# Substitutions in a minibinder against a Mucilaginibacter YD repeat-containing protein

Target sequence: MKNTPLLVLAALAVLFLQNCKKSSSDDATTTTTYKLSATVNGTSWTPDTLSATIVYNAATKTKTFSFNGNYLQRQLSCAVKLTDATATNDFPLSGYNVDATGNPLMTYSYWQKNSDGVYAFVPIATAGNNEGTVTVTSINAQSGLITGTFSFSHRQTNYDSDGNAVSITNTTVTSGTFTNMPYTFVSN

Starting binder: DEFDLEDFEDAKQMQKMFMAKYKSLAKAMKKAGNKVGFAFYKEQYKKAQRQLKEYEEAFRRKQ

Predicted starting complex, target first:
Amino acid sequence: MKNTPLLVLAALAVLFLQNCKKSSSDDATTTTTYKLSATVNGTSWTPDTLSATIVYNAATKTKTFSFNGNYLQRQLSCAVKLTDATATNDFPLSGYNVDATGNPLMTYSYWQKNSDGVYAFVPIATAGNNEGTVTVTSINAQSGLITGTFSFSHRQTNYDSDGNAVSITNTTVTSGTFTNMPYTFVSN
Amino acid sequence: DEFDLEDFEDAKQMQKMFMAKYKSLAKAMKKAGNKVGFAFYKEQYKKAQRQLKEYEEAFRRKQ
Repeated sequence: MKNTPLLVLAALAVLFLQNCKKSSSDDATTTTTYKLSATVNGTSWTPDTLSATIVYNAATKTKTFSFNGNYLQRQLSCAVKLTDATATNDFPLSGYNVDATGNPLMTYSYWQKNSDGVYAFVPIATAGNNEGTVTVTSINAQSGLITGTFSFSHRQTNYDSDGNAVSITNTTVTSGTFTNMPYTFVSN
Repeated sequence: DEFDLEDFEDAKQMQKMFMAKYKSLAKAMKKAGNKVGFAFYKEQYKKAQRQLKEYEEAFRRKQ
């Protein structure tokens, strides 16, 4: 395997943890208590950075709650799309199971060149029908914070150039949580 | 291509994209008067910026 910037990013993450000798006032006063975390293939997974939005599209009357967690060159992503939605800064408190149309869209991706030669997060797992769920348990629109859970799995059969199955890649994302995660509301 | 050059450009491009995204989200939070969200996305921007600077310094040391 090539030497990768993954080791550099991992070293930076370790350095951050090593500096946690004793609680400082910076931790107590500047820490935004938020979280996105999960277990990916049995290993604890916590992003370095994350983002979340709720977007209302007036032309289609759709509302989409999305989040991205990024750790090194990996990304966990979710987008829950509602139809016949209203322009309000909210999102129904409900469970959303991945259906046959692929909504919610739930992916685990790697940053790499795609088939067009452009760098992007390219999915290595996408939840199929009945393979995942997102649950929104609370939302505070005044402070722009959302809380809930998520999980998904995907079994990818890999084929050679002759169309023969040669391996299976399993991805399992369990115990996913977001807790008081800051989101930006946009109404277009 | 040489591993170090290609991997460096890959990682740099990723962090530049994150910096742009988090800056935009921070601006939206500031415009909305959301101090917690502004501080949050400002910190996400700073993390990406630090990572980019470290990639640039690591590349310079290899030359």

All structures here are computed, and every change in binding is a model's assessment of the interface, not a measurement.

## Q51K

What does lysine do in place of the binder's Gln51, in helix 2?

It brings a predicted gain and enters the parent sequence, the design against which the next variant is judged. Gln51 only grazes the target's Leu12. In a shifted pose, Lys51 lies against the target's Asp48 and forms a salt bridge, so pairing opposite charges probably explains the benefit.

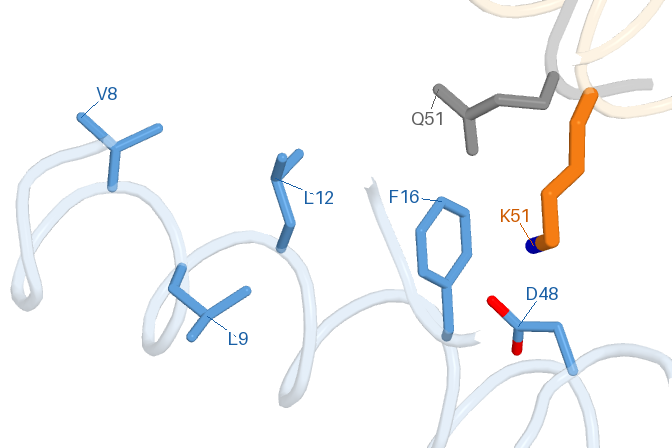
Q51K near the target's Leu12 and Asp48, with the old side chain gray, the new one orange and target residues blue. Here and below, any dashes link polar atoms that lie close in one sampled model; the text follows the consensus of the predictions, so the two can differ.

## M14A

What follows from shortening Met14, in helix 1, to alanine?

The result is a predicted loss. Methionine nestles among the target's Leu72, Gln73, Trp111 and Phe121, while alanine reaches only Gln73 and Trp111. The binder shifts, trading some contacts for others and losing Asp10's backbone hydrogen bond to the target's Trp111. This largely nonpolar patch seems to need the longer side chain.

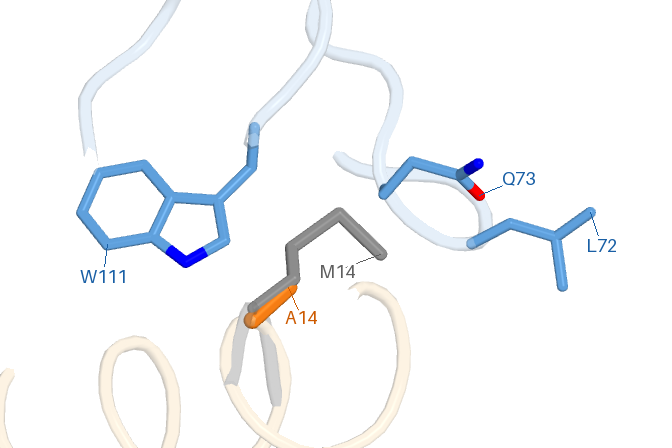
M14A with the target's Leu72, Gln73 and Trp111.

## D10E + K51E

How does the binder respond to glutamate at both positions?

The predicted loss is large, and the variant cannot be placed reliably. The parent's Asp10 makes hydrogen bonds with the target's Trp111 and Tyr119, and its Lys51 pairs with Asp48. Glu51 might repel that aspartate, although the longer side chain at position 10 could also contribute.

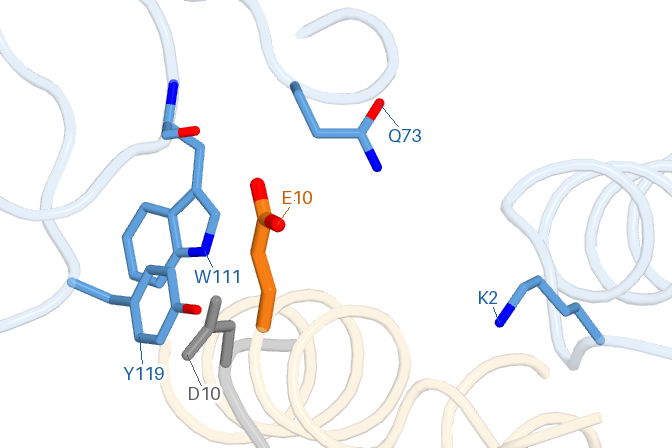
D10E with the target's Gln73, Trp111 and Tyr119.

## E9Q + Y41H

What happens with glutamine at position 9 and histidine at 41?

Predicted binding suffers a large loss, with no dependable pose. The binder's Glu9 only brushes the target's Tyr119, but Tyr41 rests on the target's Ser51 and hydrogen-bonds to the backbone of Ala52 and Pro182. Histidine may be too short to do the same, though the substitutions cannot be separated here.

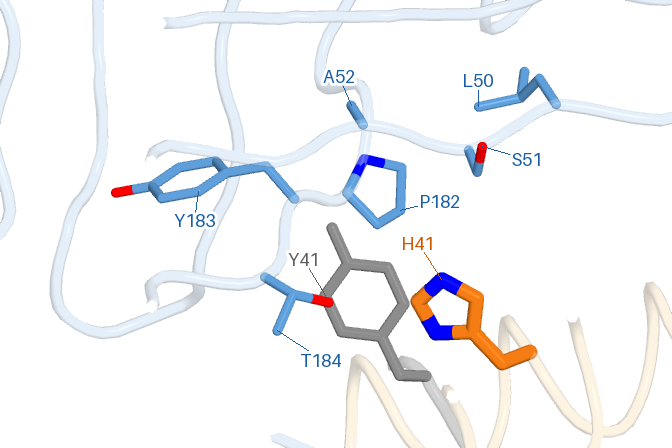
Y41H near the target's Ser51, Ala52 and Pro182.

## M17Y + A28E + R50V + K51E

How do these substitutions across both helices fare?

Together they give a large predicted loss and an uncertain pose. The binder's Met17 lies against the target's Trp111 and Phe121, where a rigid tyrosine may fit poorly, and Glu51 again removes Asp48's positive partner. Ala28 and Arg50 have little or no target contact in the parent. No single cause is isolated.

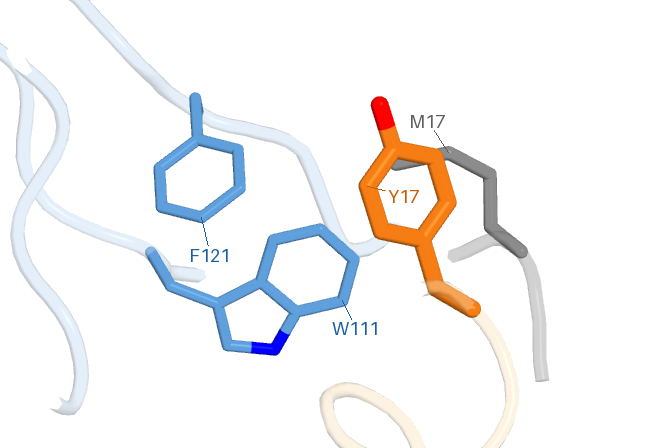
M17Y with the target's Trp111 and Phe121.

## Q13Y + F18T

What if helix 1 acquires an aromatic ring at position 13 and gives one up at 18?

A large predicted loss follows, leaving the binder's placement unresolved. The parent's Gln13 sits against the target's Tyr119, and its Phe18 against Asn70 and Phe121. Tyrosine could crowd the first site, or small, polar threonine could leave the second underfilled.

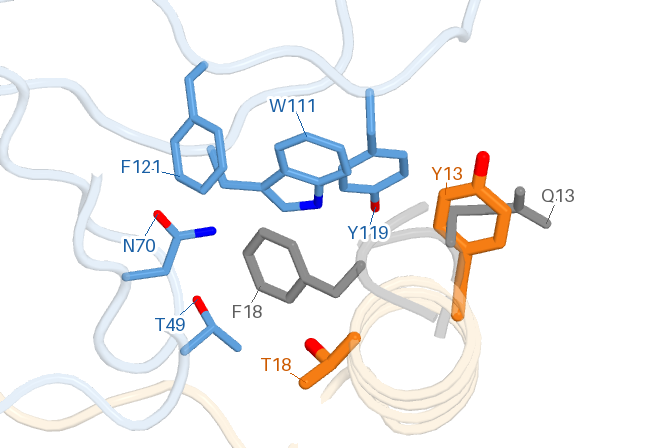
Q13Y + F18T with the target's Asn70, Tyr119 and Phe121.

## E6Q + Y41K

What comes of removing a negative charge at position 6 and adding a positive one at 41?

This variant shows a predicted loss and adopts a different pose. The binder's Glu6 forms a salt bridge with the target's Lys113, whereas Gln6 merely skims Tyr119. Lys41 keeps none of the tyrosine's contacts and finds no lasting replacement. Either substitution could be responsible.

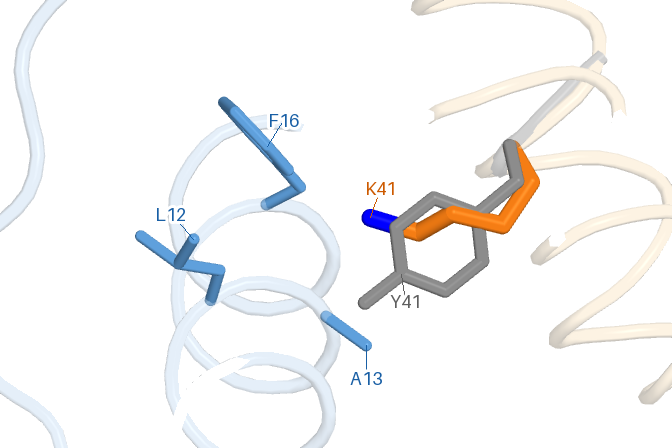
Y41K with the target's Leu12, Ala13 and Phe16.

## Y41F

What is the effect of removing just the hydroxyl from the binder's Tyr41?

The effect is a large predicted loss, with no trustworthy pose. Phenylalanine keeps the ring but cannot make side-chain hydrogen bonds to the backbone of the target's Ala52 and Pro182. Since histidine and lysine also appear in losing variants, this parent probably needs a hydrogen-bonding group at tyrosine's particular reach.

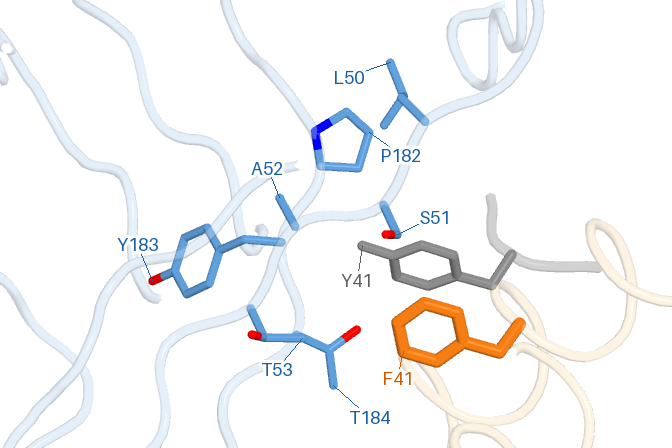
Y41F near the target's Ser51, Ala52 and Pro182.

## E6A + M14Q

How does helix 1 fare with alanine at 6 and glutamine at 14?

The model predicts a large loss and settles on no clear pose. Ala6 cannot pair with the target's Lys113, and Gln14 brings a polar amide to the site by the target's Trp111 and Phe121. Alongside M14A, this suggests that position 14 needs both length and hydrophobicity, though E6A may share the blame.

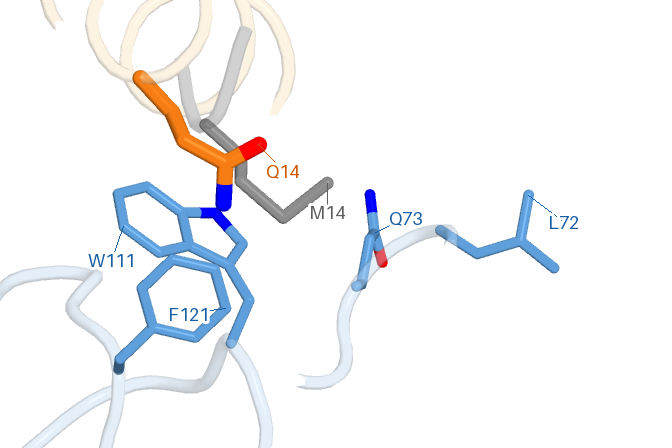
M14Q with the target's Leu72, Gln73, Trp111 and Phe121.

## E6D + Y22G + K47L + R50E

What results when these substitutions arrive together?

There is a large predicted loss, and the pose is unreliable. Glycine, which tends to weaken helices, removes the binder's Tyr22 and its hydrogen bonds to the target's Thr49 and Asn70. Leucine cannot reproduce Lys47's side-chain hydrogen bond to the target's Asp48 backbone, and Asp6 may fall short of Lys113. Arg50 has no persistent contact to lose.

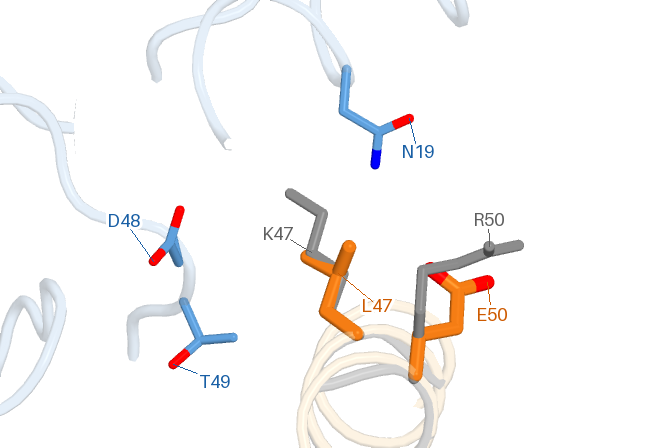
K47L + R50E with the target's Asn19, Asp48 and Thr49.

## A11V + K21R + L25Q + Y41E

Does combining these helix 1 substitutions with glutamate at 41 change the prediction?

It produces a large predicted loss, without a credible pose. The binder's Ala11 and Leu25 touch the target only lightly, while Lys21 hydrogen-bonds to the target's Ser51. Charged glutamate cannot donate Tyr41's hydrogen bonds, which makes it a plausible cause, though not an isolated one.

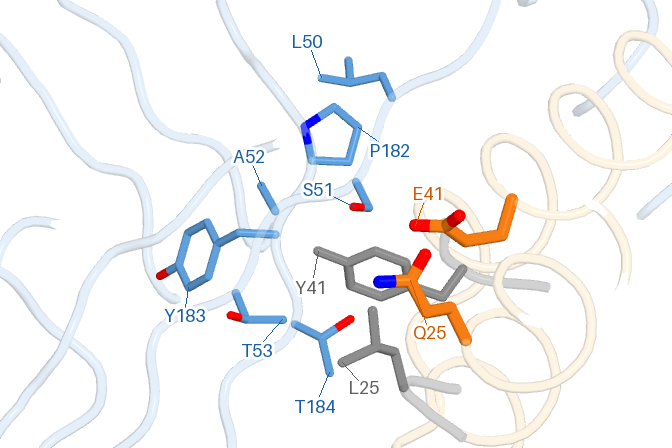
Y41E + L25Q near the target's Ser51, Pro182 and Thr184.

## F18L + V36I

What do leucine at 18 and isoleucine at 36 bring?

They bring a predicted gain, and both join the parent sequence. Leu18 stays against the target's Asn70 but gives up Phe121, and Ile36 brushes Ser143, where valine had no regular contact. As the pose shifts, the binder's Tyr22 reaches the target's Leu50, and Lys47 loses its hydrogen bond. These trades do not clearly explain the gain.

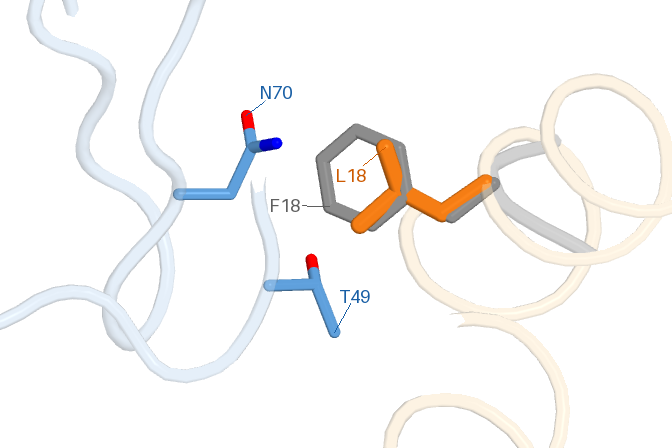
F18L with the target's Thr49 and Asn70.

## K12I + Y22F + I36E + Q49K

How does this mix of polar and nonpolar substitutions compare with the new parent?

Predicted binding is about the same, so the parent stays. Phe22 still rests on the target's Thr49 and Leu50, but lacks the hydrogen bonds to Thr49 and Asn70. The binder's positions 12, 36 and 49 make no sustained contact in this variant. The hydroxyl seems dispensable here, unless the other substitutions offset its removal.

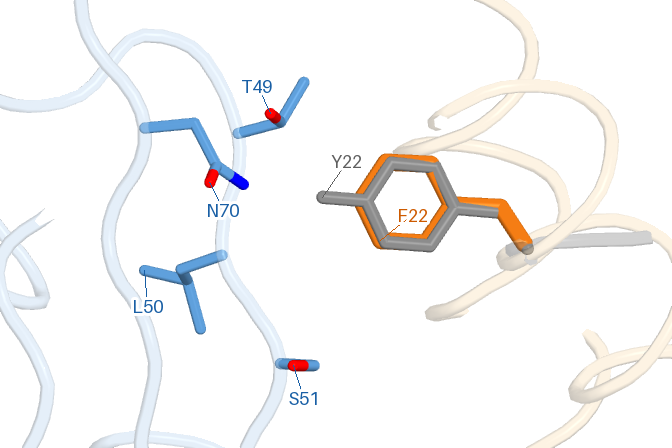
Y22F with the target's Thr49, Leu50 and Asn70.

## E2N

What does asparagine do in the binder's N-terminal loop?

It makes no appreciable predicted difference and is not kept. Neither side chain at position 2 engages the target consistently. A shift brings the binder's Phe40 against the target's Lys35, with no evident benefit.

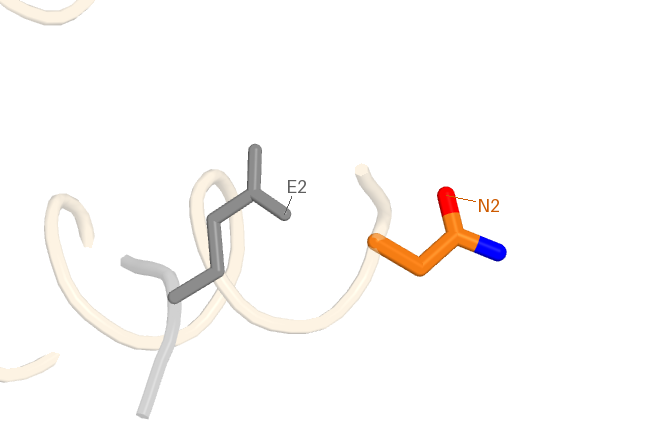
E2N, with no target residue near enough to draw.

## K23L

And what of leucine in place of Lys23, in helix 1?

The prediction stays roughly level, and the parent sequence stands. Neither residue holds a contact with the target, so the added hydrophobic surface apparently goes unused. The binder's Phe40 again shifts against the target's Lys35.

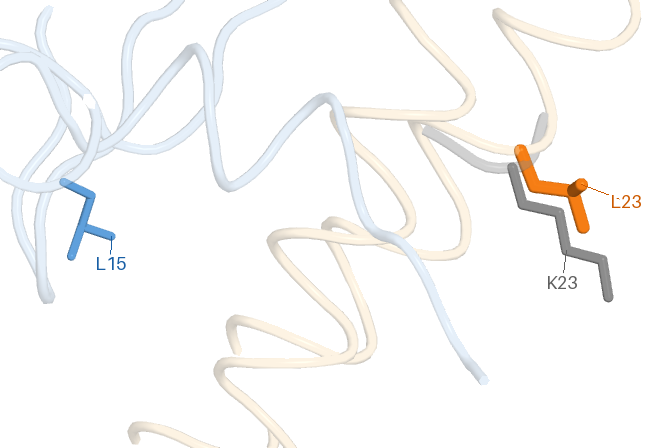
K23L with the target's Leu15.

## A11I + K12E + I36L + F40N

What happens when both helices change in this way?

The outcome is a predicted gain, and the whole set enters the parent sequence. In a different pose, Asn40 exchanges phenylalanine's contacts with the target's Leu50 and Pro182 for hydrogen bonds to Thr184 and the Tyr183 backbone. Ile11 presses against the target's Gln73, which alanine only grazed. Leu36 skims the target's Gln142, Ser143 and Gly144, and position 12 remains unengaged. The new hydrogen bonds and fuller packing may both help.

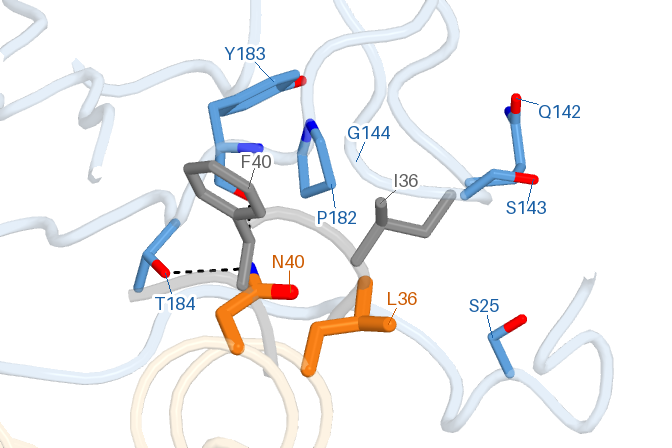
F40N + I36L near the target's Ser143, Tyr183 and Thr184.

## F3M + Y22F

How does this parent respond to methionine at 3 and phenylalanine at 22?

The pair causes a predicted loss. Met3 drops Phe3's light contact with the target's Leu72, and Phe22 stays on Thr49 without the hydrogen bonds to Thr49 and Asn70. Because an earlier variant tolerated Y22F, the hydroxyl's value may depend on context, or F3M may be responsible.

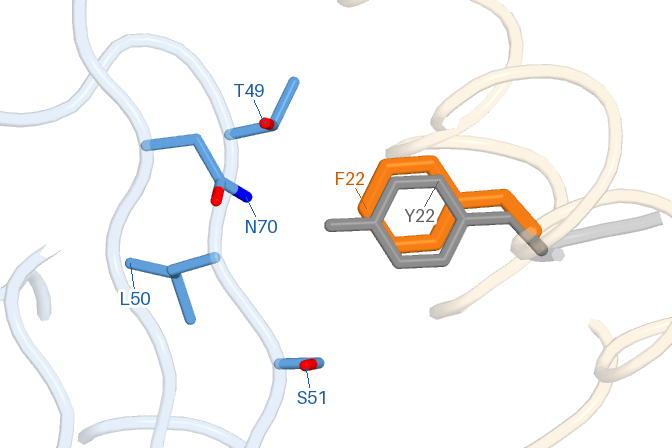
Y22F with the target's Thr49 and Asn70.

## E9V

What does valine do in place of Glu9, in helix 1?

It leads to a large predicted loss and no well-defined pose. The binder's Glu9 only just reaches the target's Tyr119, so contacts do not explain this. Valine's poor helix propensity or the missing charge might matter.

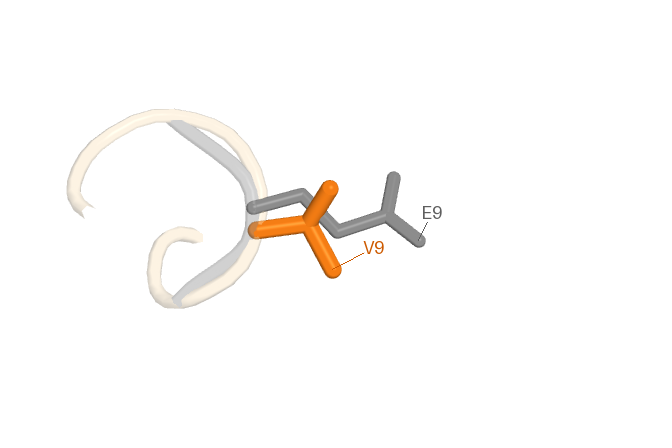
E9V, with no target residue near enough to draw.

## The resulting design and what the predictions favor

The best design carries A11I + K12E + F18L + V36L + F40N + Q51K. It shows a large predicted gain over the start, with a confidently modelled interface.

Final binder: DEFDLEDFEDIEQMQKMLMAKYKSLAKAMKKAGNKLGFANYKEQYKKAQRKLKEYEEAFRRKQ

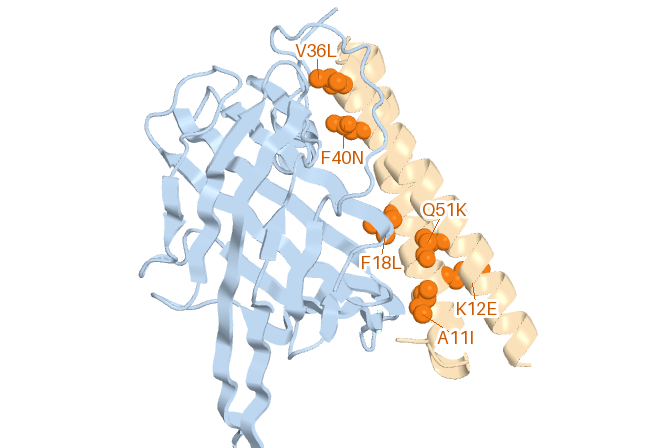
The final complex, with the target pale blue, the binder pale orange and side chains that differ from the start as orange spheres.

In helix 1, the predictions favor long, nonpolar methionines at 14 and 17 against the target's Trp111 and Phe121. Around them, Asp10 hydrogen-bonds to the target's Trp111 and Tyr119, Gln13 rests on Tyr119, Ile11 on Gln73 and Leu18 on Asn70. The binder's Tyr22 supplies a ring and hydroxyl beside the target's Thr49 and Asn70.

Helix 2 is favored with polar partners for the target's strands: Lys51 and Tyr55 for Asp48, Gln44 for the Leu50 backbone, and Asn40 for Tyr183 and Thr184. The binder's Tyr41 is worth keeping, although its hydroxyl was tested in an earlier pose and it now simply rests on the target's Thr184.

The predictions argue against a small or polar residue at binder position 14, replacing Tyr41, and valine at 9. Glutamate at 51 also looks unfavorable, though it was only tried in combination. Substitutions at positions 2 and 23, which lack steady target contacts, offer no predicted advantage.